# Antibody replacements against an SCP2 domain-containing protein

The target is an SCP2 domain-containing protein from Eubacteriales: MTYQEIFEKAKNIFMKSDVSGIQEKLAFQFDIVGEGEGIFYAEVKDGVLSVEPYEYYDRDAVFTCTAEVLFKIAEGKLDPVMAFTLGKLKVDGSIEKALKIKDMIRNAEE

The starting antibody Fv, numbered sequentially along each chain: VH: EVQLVESGGGLVQPGGSLRLSCAASGFILSVYTMSWVRQAPGKGLEWVSLIRGPGETDYADSVKGRFIISRDNSKNTLYLQMNSLRAEDTAVYYCARQYRYTYMDVWGQGTTVTVSS VL: DIQLTQSPSFLSASVGDRVTITCRASQGIKNELAWYQQKPGKAPKLLIYGASSLQSGVPSRFSGSGSGTEFKLTISSLQPEDFATYYCQQWYSIDELTFGQGTRLEIK

Here is the predicted structure of the unmutated complex.
Amino acid sequence: MTYQEIFEKAKNIFMKSDVSGIQEKLAFQFDIVGEGEGIFYAEVKDGVLSVEPYEYYDRDAVFTCTAEVLFKIAEGKLDPVMAFTLGKLKVDGSIEKALKIKDMIRNAEE
Amino acid sequence: EVQLVESGGGLVQPGGSLRLSCAASGFILSVYTMSWVRQAPGKGLEWVSLIRGPGETDYADSVKGRFIISRDNSKNTLYLQMNSLRAEDTAVYYCARQYRYTYMDVWGQGTTVTVSS
Amino acid sequence: DIQLTQSPSFLSASVGDRVTITCRASQGIKNELAWYQQKPGKAPKLLIYGASSLQSGVPSRFSGSGSGTEFKLTISSLQPEDFATYYCQQWYSIDELTFGQGTRLEIK
């Protein structure tokens, strides 16, 4: 997959989530490695999710993985804590905030 | 393969203008923060300007008001418009890709600008 | 702005020597510093990021240390190909990046 295809698929999955219950600002950057490598940025602010095709400095954590690992996590097929434990997902920044990624992708399984 | 290729350098008189280009291949330029860095003959590296993914820009004080960084996403190309050129602007100009707003992981080969009075 | 001052500006050493280059910041910058190598006529090459992390493909004889205001680049056993100029760079100020003035390393 190209970066653009990976980004559009990730955005479609993320935007199915119901983030209205998230009261805090929560921002994550996703560094995709391997085929289709690139960076995108997802943010919940005032209960509104946005997903943008670029890096941004105002992030709580950075997740590094392949596109395949990202999609498995977003689709609920791989637990993000398990992915981190297995070395398939690297996390930089606030670990406390990073654990809230599940809240950002809630209902992606619909 | 990820590459950056600068062009548009040359000889120009003080007070003149010049536009540099940096063509990116192997990645989408607007995904990353991109910088211009220059090096005067026999001198060290000096950061000049950056442009971020959403289009935000910053400049070194030495060029602020004279240089304009921009890009054309349809051409995957970064630009530096240099106006009111001075002798101290004589340098090799590099474009560079920043990683996570931090260090520069990809550099071009450089293009030479000579400002001669 | 954040000023980076390298020492020494020039260093001459023999193959096999241990070499250390220091970068001092005008204010605390945590670990937000990188080191670059530049050979004559070439673009700079990243060696170290985050003060101490070795970039992929860089020989293990290169190492970085420090935090806050004082940082060091060390070459544990100098090789002939290490003749170059070395620069530190900070990104603590995301809107105004700065480089050290450089350290030229010559091998006798």
């Amino acid at each position: 997959m190209t970066y653009q295809e990976i980004f559009e698929k990730a955005k479609n999955i993320f935007m199915k989530s119901d983030v209205s219950g998230i009261q805090e600002k929560l921002a994550f950057q996703f560094d995709i490695v391997g085929e289709g490598e690139g960076i995108f940025y997802a943010e919940v602010k005032d209960g509104v999710l946005s997903v943008e095709p670029y890096e941004y400095y105002d992030r709580d954590a950075v997740f590094t993985c392949t596109a395949e690992v990202l999609f498995k996590i977003a689709e609920g097929k791989l637990d993000p804590v398990m992915a981190f434990t297995l070395g398939k997902l690297k996390v930089d920044g606030s670990i406390e905030k990073a654990l809230k990624i599940k809240d950002m992708i809630r209902n992606a399984e619909e | 393969e990820v590459q950056l290729v600068e062009s548009g350098g040359g000889l120009v008189q003080p007070g003149g203008s010049l536009r540099l280009s940096c063509a990116a291949s192997g990645f989408i330029l607007s995904v990353y923060t991109m910088s211009w860095v220059r090096q005067a003959p026999g001198k060290g590296l000096e950061w000049v300007s950056l442009i971020r993914g959403p289009g935000e820009t910053d400049y070194a004080d030495s060029v602020k008001g004279r240089f304009i960084i921009s890009r054309d996403n349809s051409k995957n190309t970064l630009y530096l418009q240099m106006n009111s050129l001075r002798a101290e602007d004589t340098a090799v100009y590099y474009c560079a890709r920043q990683y996570r707003y931090t260090y520069m992981d990809v550099w071009g080969q450089g293009t030479t600008v000579t400002v001669s009075s | 702005d954040i000023q980076l001052t390298q020492s020494p500006s020039f260093l001459s050493a023999s193959v096999g020597d241990r070499v250390t280059i220091t970068c001092r910041a005008s204010q605390g910058i945590k670990n937000e510093l990188a080191w670059y190598q530049q050979k004559p006529g070439k673009a700079p090459k990243l060696l170290i990021y985050g003060a101490s992390s070795l970039q992929s493909g860089v020989p293990s004889r290169f190492s970085g240390s420090g935090s806050g205001t004082e940082f060091k680049l060390t070459i544990s056993s100098l090789q002939p190909e290490d003749f170059a100029t070395y620069y530190c760079q900070q990104w603590y100020s995301i809107d105004e990046l700065t480089f050290g003035q450089g350290t030229r390393l010559e091998i006798k």

All structures and binding effects here are computed by a prediction model, not measured.

## Contacts of CDR-H3, CDR-H1 and CDR-L3

Step 1. Heavy-chain Tyr99, in CDR-H3, hydrogen-bonds to Asp31 on a target strand. What does Y99R do?

Result: Predicted affinity falls sharply, and the antibody cannot be placed reliably. Arginine could pair with aspartate, but its flexible chain may be a poor substitute for a flat ring.

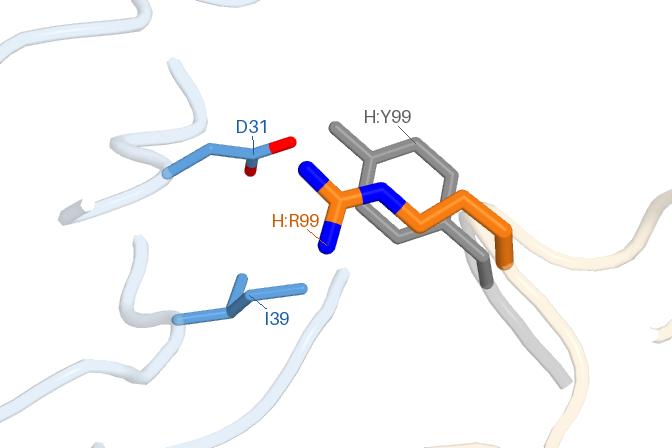
Heavy-chain Y99R near target Asp31 and Ile39, with the old side chain gray, the new one orange and target residues blue. Here and below, any dashes link polar atoms that lie close in one sampled model; only those that persist from model to model count as bonds in the text.

Step 2. Heavy-chain Thr33, in CDR-H1, hydrogen-bonds to target Glu55 through both backbone and side chain. How does T33Y fare?

Result: The variant is a much poorer predicted binder, with no dependable pose. Tyrosine probably holds its hydroxyl too far out to reproduce threonine's bond.

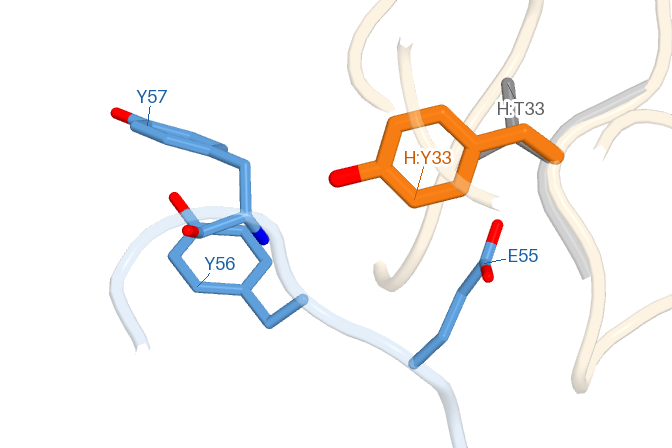
Heavy-chain T33Y, overlaid on the parent's pose, with target Glu55, Tyr56 and Tyr57.

Step 3. Heavy-chain Ile28, in CDR-H1, rests against Tyr3 in a target helix. What follows from I28V?

Result: Predicted affinity is about unchanged, and the parent is kept. Valine still meets Tyr3, so isoleucine's extra carbon appears dispensable.

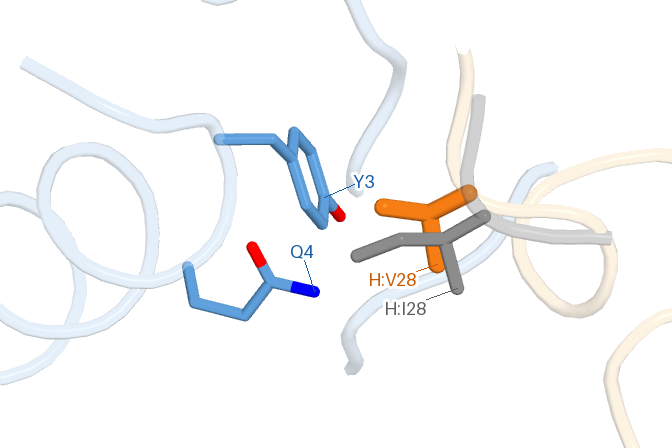
Heavy-chain I28V beside target Tyr3 and Gln4.

Step 4. Heavy-chain Ile28 contacts target Tyr3, while light-chain Ile94, in CDR-L3, lies against target Tyr57. What about heavy-chain I28R + light-chain I94F?

Result: The pair is predicted to be severely damaging, and its placement is uncertain. Charge at one nonpolar contact or bulk at the other could be responsible.

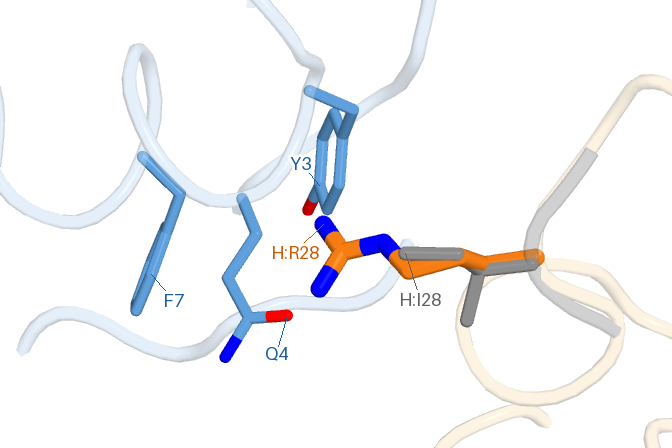
Heavy-chain I28R, overlaid on the parent's pose, with target Tyr3, Gln4 and Phe7.

## CDR-H1, CDR-H2 and the target's tyrosine-rich loop

Step 5. Heavy-chain Tyr32, in CDR-H1, leans on Ile39 in a target strand. How does Y32N compare?

Result: It is predicted to bind far worse, without a trustworthy pose. Small, polar asparagine likely cannot cover isoleucine as a ring does.

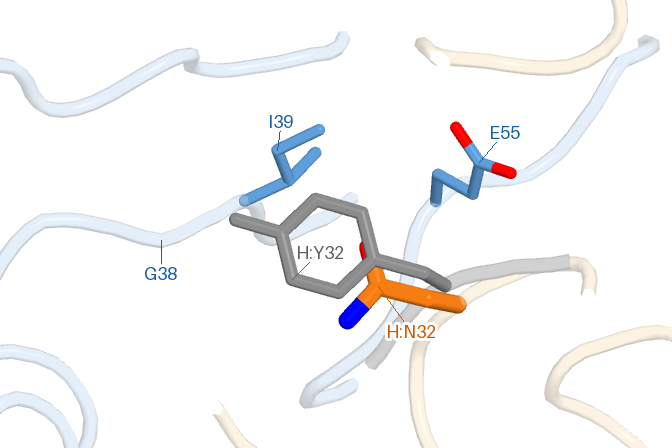
Heavy-chain Y32N, overlaid on the parent's pose, with target Gly38, Ile39 and Glu55.

Step 6. Heavy-chain Arg52, in CDR-H2, only grazes target Tyr57. What happens with R52F?

Result: Predicted affinity drops steeply, and no reliable complex emerges. So faint a contact does not explain the loss, though arginine's charge may suit this acidic target surface.

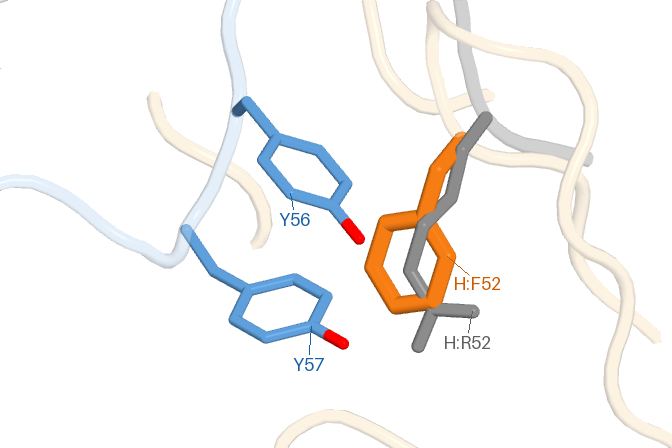
Heavy-chain R52F near target Tyr56 and Tyr57.

Step 7. Heavy-chain Tyr32 sits against target Ile39, close to Glu55. What is the effect of Y32K?

Result: Lysine gives a far poorer predicted binder with an unsettled pose. Together with asparagine, it suggests that this position needs a broad packing surface more than a polar group.

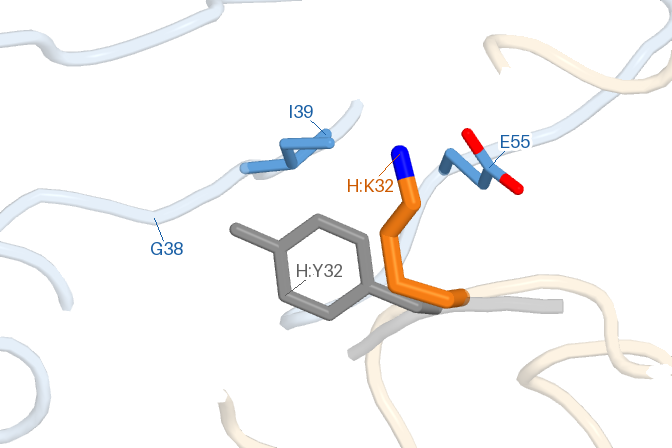
Heavy-chain Y32K with target Gly38, Ile39 and Glu55.

Step 8. Heavy-chain Pro54, in CDR-H2, nestles against target Tyr54 and Tyr56. How does P54L turn out?

Result: The replacement is predicted to be highly damaging, leaving the binding mode unclear. Leucine is also nonpolar, so proline's compact shape or backbone rigidity may be what counts.

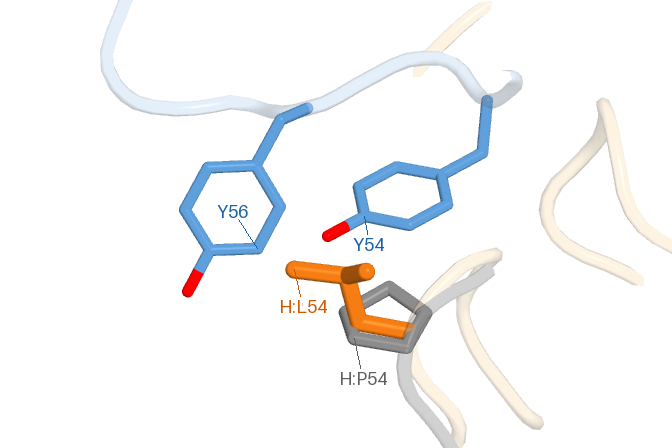
Heavy-chain P54L, overlaid on the parent's pose, with target Tyr54 and Tyr56.

Step 9. Heavy-chain Thr33 bonds to target Glu55, and light-chain Ile94 touches target Tyr57. What comes of heavy-chain T33S + light-chain I94E?

Result: The variant is predicted to bind much worse and has no credible pose. Serine keeps the hydroxyl but loses a methyl, while glutamate brings negative charge toward an acidic target. Either could be at fault.

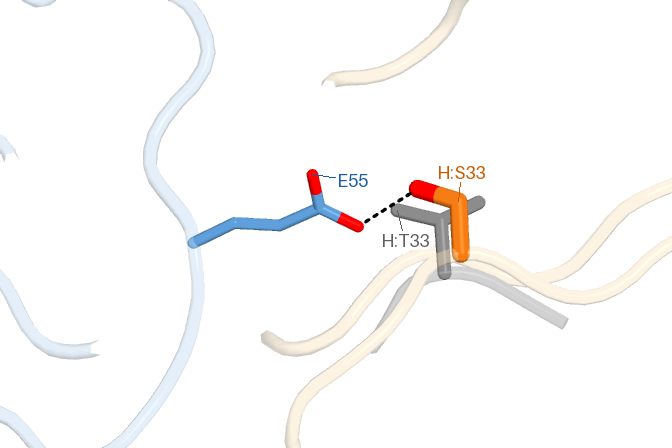
Heavy-chain T33S beside target Glu55.

## CDR-H3 and the rim of the interface

Step 10. Heavy-chain Tyr103, in CDR-H3, has no lasting contact with the target. What does Y103R do?

Result: Predicted affinity rises, and this variant becomes the parent. Arg103 makes no consistent contact either, but heavy-chain Tyr99 now packs against target Ile39. The benefit may be indirect, through loop shape or overall charge.

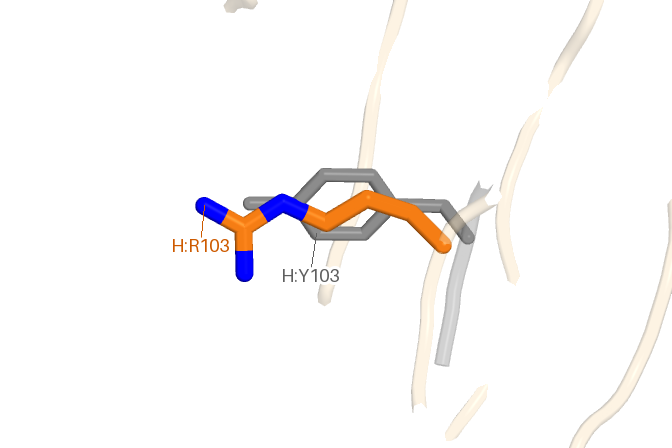
Heavy-chain Y103R, with no target residue close enough to draw.

Step 11. Heavy-chain Glu56, in CDR-H2, packs against and hydrogen-bonds to target Tyr56. Heavy-chain Arg100, in CDR-H3, forms salt bridges with target Asp31 and Asp92, contacts Val62, and bonds through its backbone to Glu55 and Arg59. How does heavy-chain E56V + R100V fare?

Result: It is a far poorer predicted binder that cannot be positioned with confidence. Valine supplies neither salt bridges nor side-chain hydrogen bonds, a plausible cause, but the two replacements cannot be judged separately.

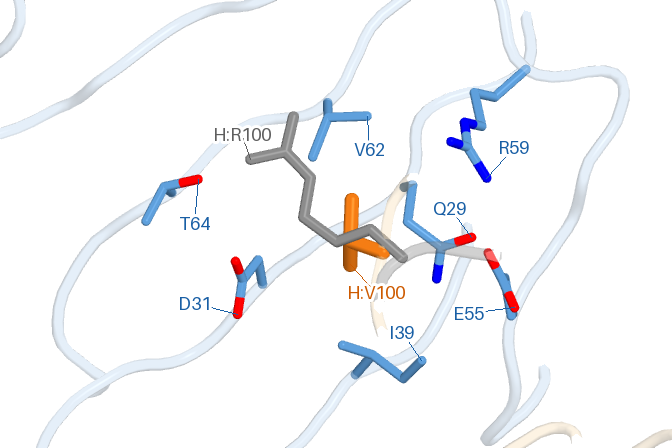
Heavy-chain R100V with target Asp31, Glu55, Arg59 and Val62 among its neighbors.

Step 12. Heavy-chain Ile28 meets target Tyr3, whereas light-chain Trp91, in CDR-L3, lacks a stable target contact. What about heavy-chain I28V + light-chain W91S?

Result: The pair is predicted to be advantageous, and both replacements enter the parent. Val28 keeps the Tyr3 contact, and Ser91 has no regular partner. Heavy-chain Tyr99 gains packing and a hydrogen bond with target Asp31. Heavy-chain Tyr101 now bonds to target Glu55's backbone instead of through its own, and heavy-chain Arg52 loses its packing against target Tyr57. Removing the bulky tryptophan may let CDR-H3 settle, but W91S is never tested alone.

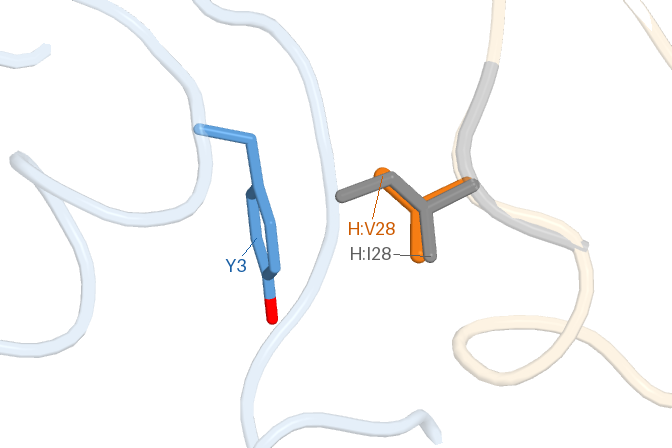
Heavy-chain I28V beside target Tyr3.

Step 13. Heavy-chain Gln98, in CDR-H3, just brushes target Glu55. What follows from Q98L?

Result: It is predicted to be tolerated, with no clear gain, so the parent stands. Leucine's contact is equally slight, suggesting that the amide contributes little.

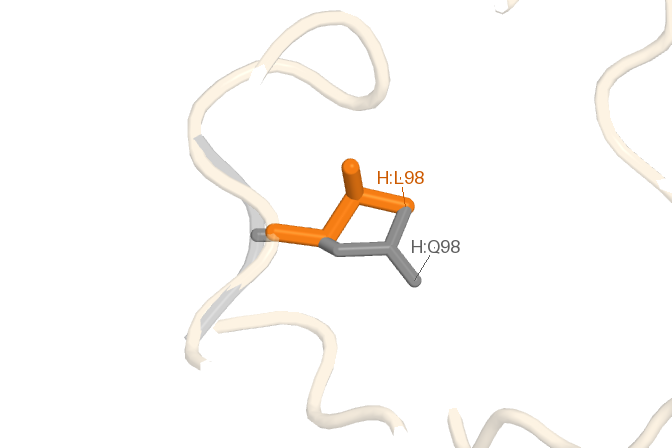
Heavy-chain Q98L, with no target residue near enough to show.

Step 14. Heavy-chain Gly26, in CDR-H1, has no persistent target contact. How does G26L compare?

Result: This variant is predicted to bind better and takes over as the parent. Leu26 also lacks a steady partner, yet heavy-chain Val31 gains contact with target Tyr54, and heavy-chain Tyr101 bonds to the backbone of target Tyr56. Replacing flexible glycine may restrain CDR-H1.

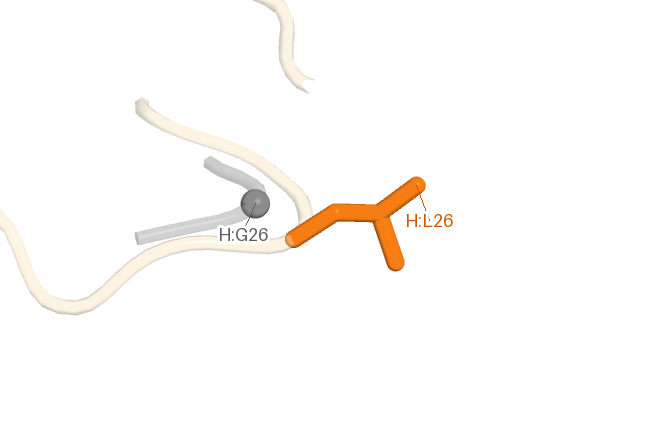
Heavy-chain G26L, with no target residue within drawing range.

## Around target Ile39

Step 15. Heavy-chain Tyr99 now hydrogen-bonds to target Asp31 and packs against both Asp31 and Ile39. What happens with Y99T?

Result: Predicted affinity falls a long way. Threonine only skims target Ile39 and Glu55. Heavy-chain Arg52 regains target Tyr57, but heavy-chain Val31 loses target Tyr54, and heavy-chain Thr33 and Tyr101 each lose a hydrogen bond to Glu55. Threonine seems too short to span the gap.

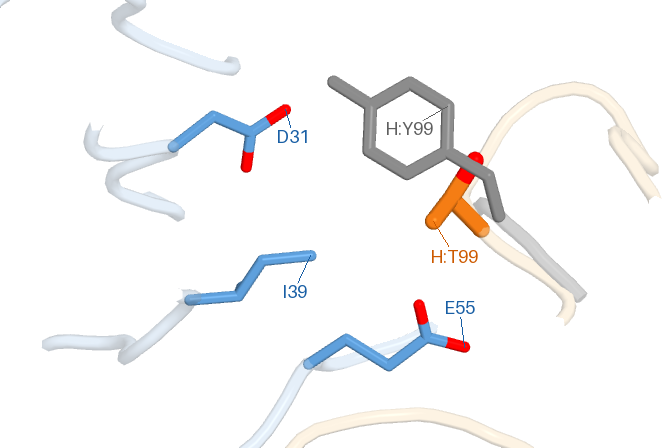
Heavy-chain Y99T with target Asp31, Ile39 and Glu55.

Step 16. Starting again from heavy-chain Tyr99, which bridges target Asp31 and Ile39, what does Y99N do?

Result: It is predicted to bind much worse. Asparagine scarcely reaches target Asp31 and Glu55. The three replacements here suggest a need for tyrosine's combination of ring and distant hydroxyl.

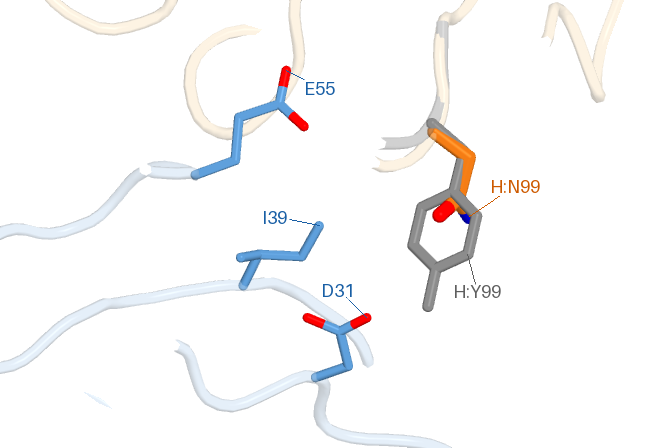
Heavy-chain Y99N with target Asp31, Ile39 and Glu55.

Step 17. Heavy-chain Val31, in CDR-H1, contacts target Tyr3 and Tyr54 and shares a backbone-to-backbone hydrogen bond with Glu55. How does V31T turn out?

Result: The variant is a better predicted binder and is carried forward. Thr31 keeps the Glu55 bond, packs against target Tyr3, Gly38, Ile39 and Pro53, and hydrogen-bonds to Ile39's backbone. Heavy-chain Phe27 now touches target Glu37, whose backbone pairs with that of heavy-chain Val28. Threonine likely suits the site because it keeps valine's shape while adding a hydroxyl.

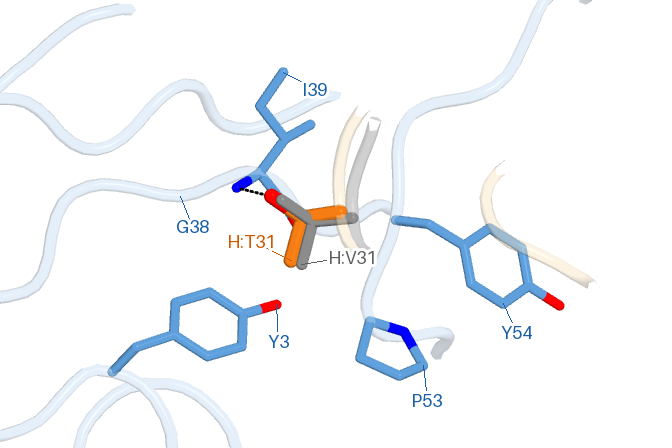
Heavy-chain V31T with target Tyr3, Gly38, Ile39, Pro53 and Tyr54.

## What the target wants from a binder

The best design carries heavy-chain G26L + I28V + V31T + Y103R and light-chain W91S. It has a confidently modelled interface and is predicted to bind far better than the start: VH: EVQLVESGGGLVQPGGSLRLSCAASLFVLSTYTMSWVRQAPGKGLEWVSLIRGPGETDYADSVKGRFIISRDNSKNTLYLQMNSLRAEDTAVYYCARQYRYTRMDVWGQGTTVTVSS VL: DIQLTQSPSFLSASVGDRVTITCRASQGIKNELAWYQQKPGKAPKLLIYGASSLQSGVPSRFSGSGSGTEFKLTISSLQPEDFATYYCQQSYSIDELTFGQGTRLEIK

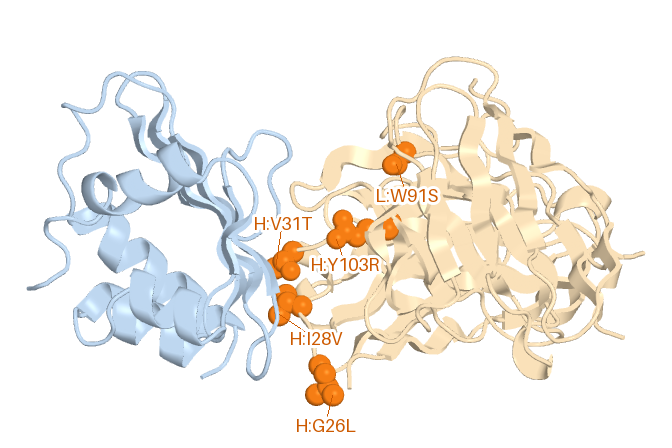
The final complex, with the target pale blue, the binder pale orange and the changed side chains as orange spheres.

The predictions favor aromatic packing against target Ile39, supplied by heavy-chain Tyr32 and Tyr99, the latter also bonding to Asp31. They favor small, branched heavy-chain residues nearby: valine or isoleucine at 28 against target Tyr3, and threonine at 31 and 33 for hydrogen bonds to target Ile39 and Glu55.

In the final model, heavy-chain Arg100 pairs with target Asp31 and Asp92, and heavy-chain Arg97 with target Glu37. Heavy-chain Pro54 and Tyr101 and light-chain Ile94 cover the target's loop from Tyr54 to Tyr57. Of these, only Pro54 is tested alone.

The predictions disfavor trading the tyrosines at heavy-chain 32 and 99 for small polar or charged residues, placing bulk at 33 or 54, and swapping Arg52 for phenylalanine. Even near acidic target residues, positive charge does not appear to replace a well-fitted ring, while positions without direct contact, such as heavy-chain 26 and 103, can still raise predicted affinity.